# Fitting a nanobody to an acidic strand and helix

How do you hold on to a surface that mixes charge, exposed backbone and hydrophobic side chains in one small area? Our target is the molybdopterin synthase sulfur carrier subunit from a TACK group archaeon. The site includes a glutamate-rich strand, a neighbouring helix and the loop that follows it. Binding here means displacing water from polar groups, and the binder has to offer them something in exchange.

Here is the target: MMKIKVKFFALIRELAGTKEIEIECREGMKISDLLRELTNTLPDKFREYVFEGSEVSKSLIILVNGKGISEMKGLETELKDSDEIALLPPVSGG

And here is the starting nanobody: DVQLVESGGGLVQPGGSLRLSCAASESLTDDSPIAWYRQGPGEQRELVAVIINPDMRIYADSVKGRFTISRDNAKNMVYLLMSNLRPEDTAVYYCNRGYNGPWGQGTQVTVSS

Modelled complex:
Amino acid sequence: MMKIKVKFFALIRELAGTKEIEIECREGMKISDLLRELTNTLPDKFREYVFEGSEVSKSLIILVNGKGISEMKGLETELKDSDEIALLPPVSGG
Amino acid sequence: DVQLVESGGGLVQPGGSLRLSCAASESLTDDSPIAWYRQGPGEQRELVAVIINPDMRIYADSVKGRFTISRDNAKNMVYLLMSNLRPEDTAVYYCNRGYNGPWGQGTQVTVSS
């Protein structure tokens, strides 16, 4: 079992209704899996911001331990125990 | 549709413990996410904890380390074990399959010295 921390920043914090959550899960979870599960349990306005239709919004900034997922495997990036995930809106403050 | 009924609320002193129960009217599968939410006076309903399957649980920052969610599919029950309770945990607690209704009546938890 892994423990993952997810931090929500700025507008996303308001949409999620919390600044931070802790997730206990099996190894092998990917960023895409994480986002899908979060949208099922958080307010609809969170889902509407994170997804454009069935796809994750390209405007969403996702960091793993401070490093953008575009420098890794994108949405297919696998999470490790004790990882800290940050969800941020685009720099324009959207 | 599955009916979910909350119980186990009550009055407890700060630092105390309480176990809430969520009874489902039909069998639950391991893939059926069940979540606890709470709503304080004049506040919006907020997520407390989610159990999605035996291998995945989610906790709000405000309750991590103090609350534990679990389930027993054989009994069609989901539990929220609350430890080290604080006055700010005072709320009506609801269990549901997601954020959007329908909602039951909930169970009141009051933490007061």

Numbering runs sequentially along each chain and follows no antibody scheme. All the structures and binding outcomes we will look at are computed, and none has been measured.

At the start, the binder's CDR2 lies along the target's strand, making backbone hydrogen bonds to Glu22 and Glu24, while its CDR3 reaches the target's Leu42, Pro43 and Asp44. We compare each variant with the best design so far, which I'll call the parent sequence.

## S32T

Grafting S32T onto the parent sequence leaves its predicted grip on the target unchanged. Neither serine nor threonine at this CDR1 position makes a lasting contact, so the added methyl group has little to work with. Elsewhere, the binder's Asn100 settles against the target's Asp44, to no evident benefit. We keep serine.

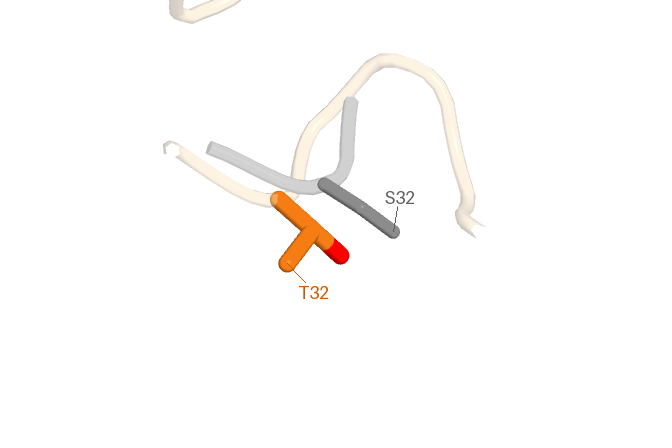
S32T, with no target residue near enough to draw; in these close-ups the old side chain is gray, the new one orange and the target's residues blue. Throughout, dashed lines are the polar contacts of just the one model drawn; the text goes by what most predictions agree on, which may be fewer bonds.

## Y99W/G101P

If you make Y99W/G101P in this binder, predicted binding goes up. Both edits are in CDR3. Trp99 rests on the target's Leu42 and Pro43, just as tyrosine does, and its larger ring may cover that hydrophobic patch better. Position 101 stays out of steady contact, though proline could stiffen the loop. We cannot divide the credit, and both edits enter the parent sequence.

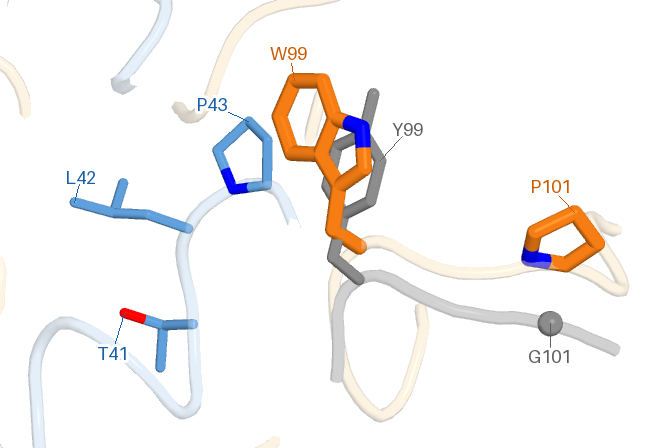
Y99W/G101P, shown with the target's Thr41, Leu42 and Pro43.

## D55G/R57Y

Under D55G/R57Y, predicted affinity goes down sharply. In the parent's CDR2, Asp55 lies against the target's Met1 and forms a salt bridge with its Arg26, while Arg57 bonds to its Glu24 through the backbone. The variant yields no trustworthy bound arrangement, so we cannot read its contacts. Glycine can form no salt bridge and makes the loop more flexible, but either edit could be responsible. We take neither.

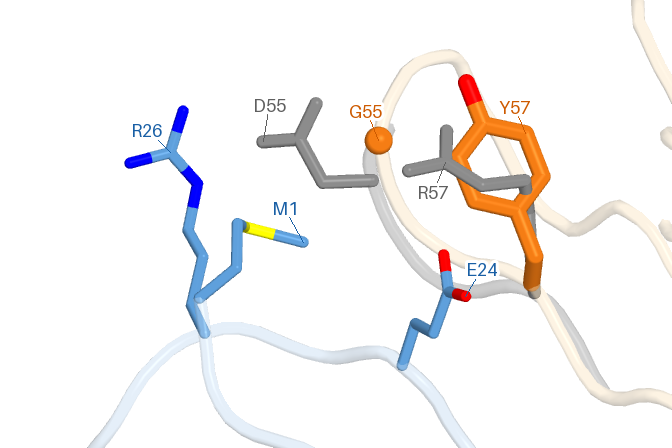
D55G/R57Y laid onto the parent's pose, with the target's Met1, Glu24 and Arg26.

## I52N/Y59F

What happens with I52N/Y59F is that modelled binding goes up. In CDR2, Ile52 merely presses against the target's Glu37, whereas Asn52 hydrogen-bonds to it. An amide is plausibly a better neighbour for a carboxylate than a hydrocarbon is. Phe59 keeps tyrosine's backbone bond to the target's Glu22. Both edits go forward.

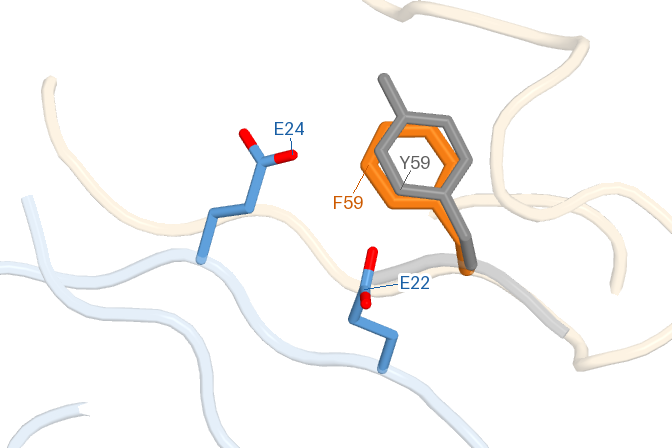
The Y59F edit, beside the target's Glu22 and Glu24.

## F59Y

The way I see it, F59Y is a non-event for predicted binding. Restoring the hydroxyl leaves the bond to the target's Glu22 intact, as you would expect for a bond made by the backbone. This reversal also separates the previous pair: if either ring serves, that gain most likely comes from Asn52. The parent sequence keeps Phe59.

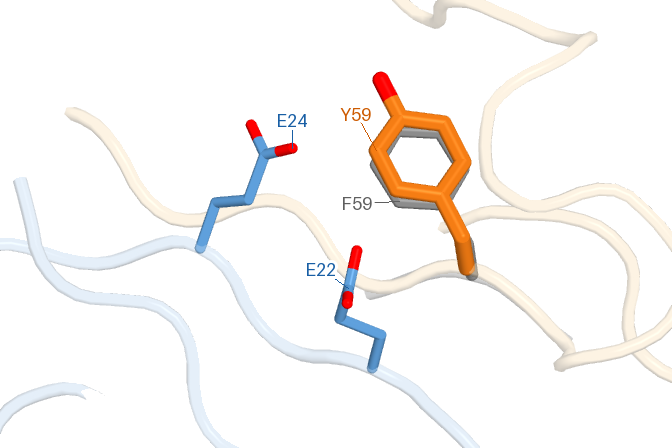
F59Y, shown with the target's Glu22 and Glu24.

## P33R

Grafting P33R onto the parent sequence greatly improves its predicted grip. Pro33, in CDR1, touches the target's Thr41. Arginine instead forms a salt bridge with Glu37 and lies against Asn40 on the same helix, so a long, positive side chain seems well matched to this spot.

Other contacts shift too. The binder's Arg57 and Ile58 now pack against the target's Glu24 and Glu37 respectively, and its Lys64 gains a salt bridge to Glu22, while its Met56 leaves the target's Met29. Since this is a lone edit, we can credit it, and Arg33 joins the parent sequence.

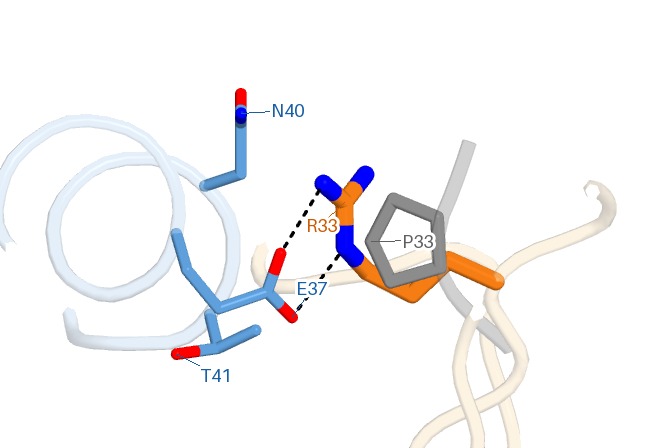
P33R, with the target's Glu37, Asn40 and Thr41.

## R33Q/W99M

If you make R33Q/W99M, predicted binding falls a long way. Gln33 bonds to the backbone of the target's Asn40 and touches Thr41, but the salt bridge to Glu37 is gone. In the parent, Trp99 covers the target's Leu42 and Pro43 and makes a backbone bond to Asn40; Met99 retains only Pro43. The contacts that the binder's Arg57, Ile58 and Lys64 gained with P33R also disappear. Lost charge and lost ring surface may both matter, and the parent sequence stands.

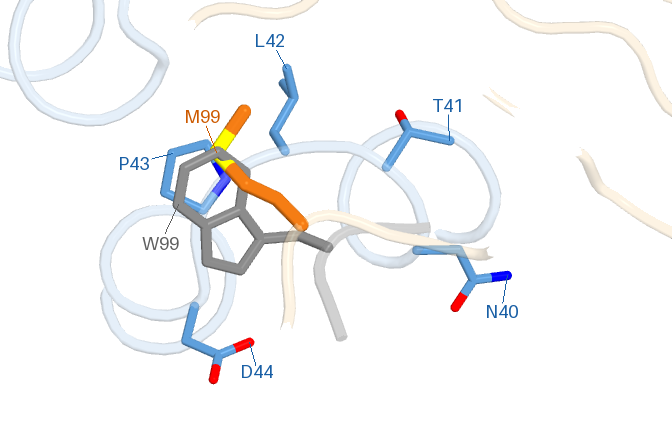
The W99M edit, with the target's Asn40, Leu42 and Pro43 among the residues drawn.

## R57Y

Under R57Y, predicted affinity holds steady. Tyrosine exchanges arginine's packing on the target's Glu24 for packing on Met1, and the backbone bond to Glu24 survives. That points to D55G as the likelier trouble in the earlier pair, although the parent sequence has changed since then. We stay with Arg57.

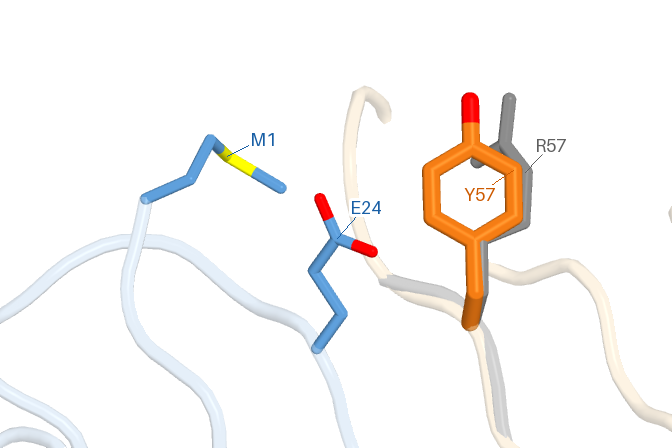
R57Y, shown with the target's Met1 and Glu24.

## V50F/P54M

What happens with V50F/P54M is that computed binding drops steeply. Val50, in CDR2, sits against the target's Thr41, and phenylalanine extends to Glu37 as well. Position 54 only grazes the target's Arg26, as proline or as methionine. Meanwhile the binder's Asp55, Arg57 and Ile58 each give up some packing, although its Met56 and Phe59 gain some. The ring may crowd the helix, or the loop may need its proline. Neither edit is kept.

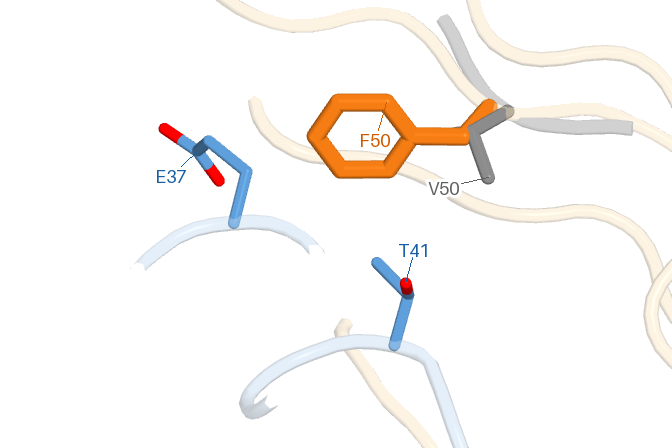
The V50F edit, facing the target's Glu37 and Thr41.

## I58L/G98P

The way I see it, I58L/G98P is a large loss for predicted binding. Ile58 spans the target's Ile21 and Ile23 on the strand and Glu37 on the helix. Leucine keeps the strand contacts but swaps Glu37 for Thr41. In CDR3, Gly98 just brushes the target's Asn40, whereas proline presses on Thr41.

The binder's framework also suffers: Tyr37 loses its hydrogen bond to the backbone of the target's Thr41, and Leu47 comes off the target's Leu42. Crowding around Thr41, from either edit, is a reasonable inference. The parent sequence stays.

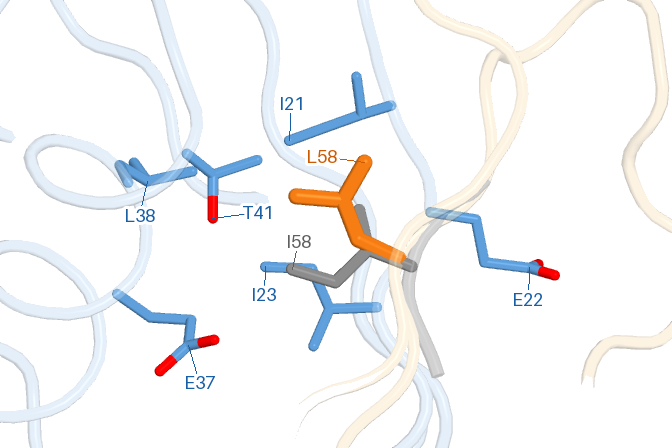
The I58L edit, with target residues including Ile21, Ile23, Glu37 and Thr41.

## R57K

Grafting R57K onto the parent sequence leaves its modelled grip about the same. Lysine loses the packing against the target's Glu24 but preserves the backbone bond. With arginine, tyrosine and lysine performing alike, this position appears to work mainly through its main chain. Arg57 remains.

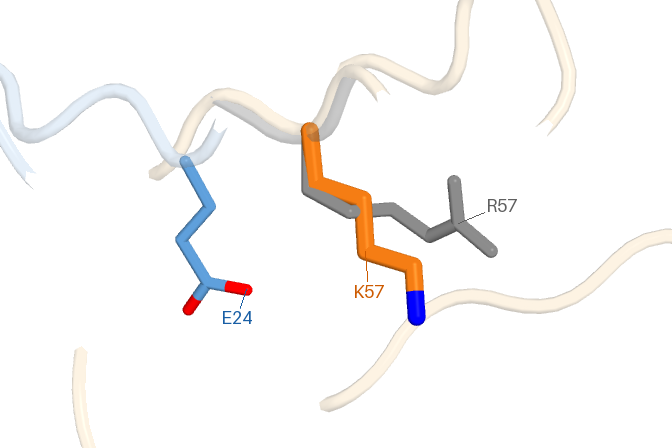
R57K, beside the target's Glu24.

## D55I/I58F

If you make D55I/I58F, expected binding goes down a great deal. Ile55 still touches the target's Met1 and Arg26 but cannot form aspartate's salt bridge. Phe58 keeps isoleucine's partners and adds the target's Leu38. In the binder's framework, Asp61 gains a salt bridge to the target's Lys19, while Lys64 loses its bridge to Glu22.

Notice that touching more of the target need not mean fitting better. The missing acid at 55 would echo D55G, but the bulky ring could also be at fault. We keep neither edit.

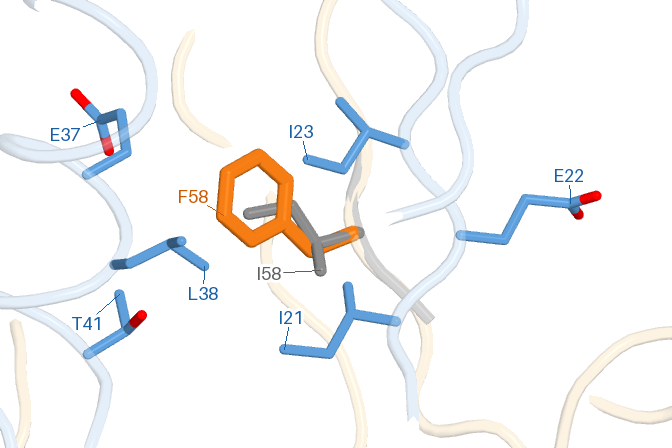
The I58F edit, with target residues including Ile21, Ile23, Glu37 and Leu38.

## I58V/P101L

Under I58V/P101L, predicted affinity goes down. Valine, a carbon shorter than isoleucine, holds the target's Ile21 and Ile23 but no longer reaches Glu37. Position 101 has no steady contact before or after, so any effect there is presumably on loop shape. The binder's Asn100 gains a hydrogen bond to the target's Asp44, evidently without making up the difference. The parent sequence is unchanged.

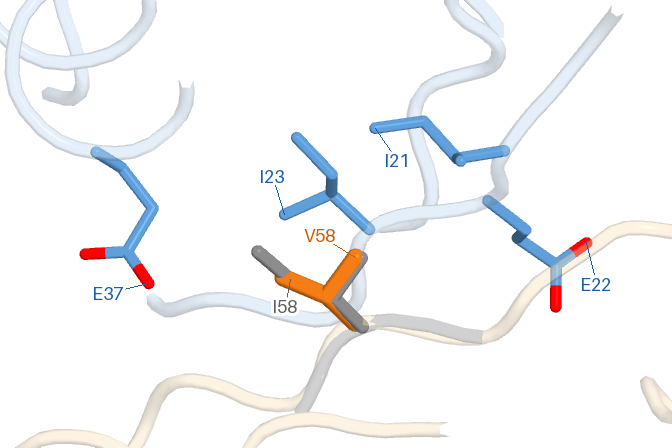
The I58V edit, with the target's Ile21, Glu22, Ile23 and Glu37.

## V50K/W99D

What happens with V50K/W99D is that predicted binding falls heavily. Lys50 keeps valine's packing on the target's Thr41, adds a hydrogen bond to it and forms a salt bridge with Glu37. But the binder's Arg33 loses its own bridge to Glu37 and its contact with Asn40, so lysine may simply be displacing it.

Asp99 scarcely reaches the target's Leu42 and Pro43 and lacks tryptophan's backbone bond to Asn40. A small, charged side chain is probably poor cover for that hydrophobic patch. Both edits are set aside.

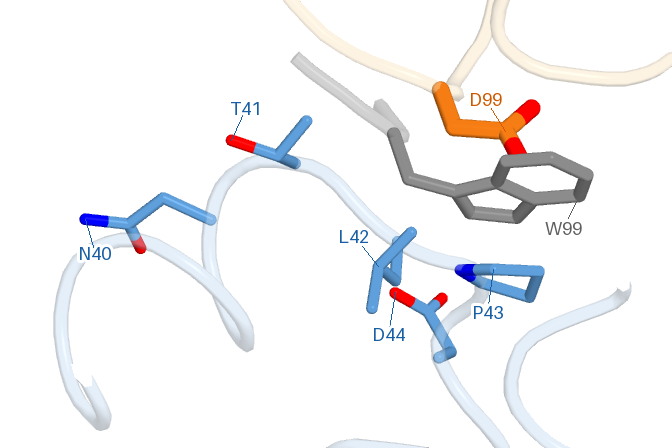
The W99D edit, with target residues including Asn40, Leu42 and Pro43.

## R33L/I58V

The way I see it, R33L/I58V is a loss for predicted binding. Leu33 touches the target's Thr41, as proline does, and gives up arginine's contacts with Glu37 and Asn40. Val58 again falls short of Glu37. Both edits withdraw from the same target glutamate, but valine also appears in another weakened variant, so we cannot pin this on leucine alone. The parent sequence stands.

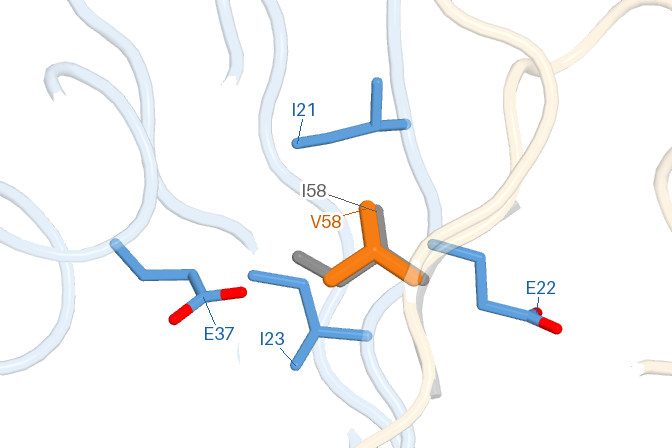
The I58V edit of this pair, with the target's Ile21, Ile23 and Glu37 among the residues drawn.

## D55E

Grafting D55E onto the parent sequence makes no real difference to its predicted grip. Glutamate preserves both the packing on the target's Met1 and Arg26 and the salt bridge to Arg26. Taken with the glycine and isoleucine variants, this suggests that charge matters more here than exact length. We keep Asp55.

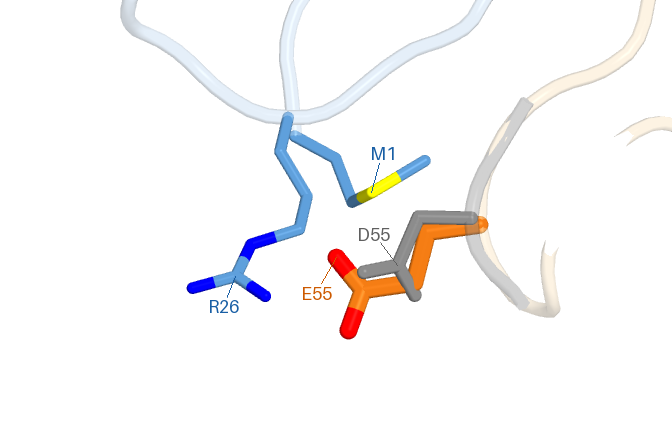
D55E, shown with the target's Met1 and Arg26.

## What this target wants from a binder

The best design overall carries P33R/I52N/Y59F/Y99W/G101P. It is predicted to bind far better than the start, with a confidently modelled interface.

Its sequence is: DVQLVESGGGLVQPGGSLRLSCAASESLTDDSRIAWYRQGPGEQRELVAVINNPDMRIFADSVKGRFTISRDNAKNMVYLLMSNLRPEDTAVYYCNRGWNPPWGQGTQVTVSS

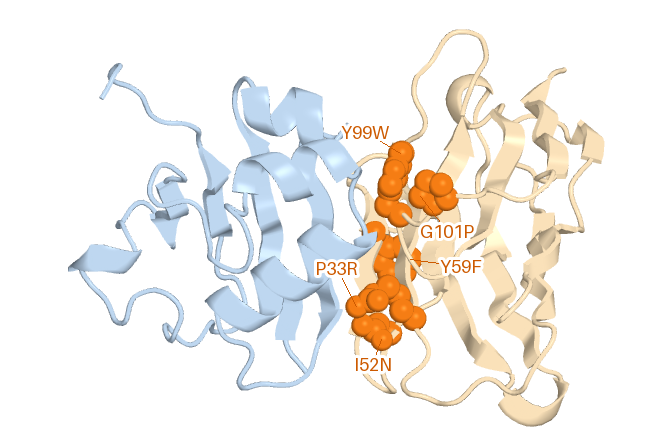
The whole final complex, with the target in pale blue, the binder in pale orange and the side chains that differ from the start as orange spheres.

The predictions favor polar partners for the target's Glu37: arginine at binder position 33, the clearest single gain, and a hydrogen-bonding asparagine at 52. They also favor an acid, aspartate or glutamate, at binder position 55 opposite the target's Arg26.

Along the target's strand, the binder's positions 57, 59 and 61 pair through the backbone, and both 57 and 59 tolerate the substitutions tested alone. Binder position 58 looks choosier, with isoleucine spanning strand and helix. Over the target's Leu42 and Pro43, the predictions favor a large aromatic at binder position 99, best seen as tryptophan together with Pro101. Near the target's Thr41, they favor keeping the binder's Val50 and Gly98 small, which leaves room for its framework Tyr37 and Leu47.

What to avoid is less certain, because every predicted loss comes from paired edits. Those variants argue against removing the binder's charge at 33 or 55, reshaping Ile58, replacing the ring at 99, or crowding the helix with bulk or a competing positive charge.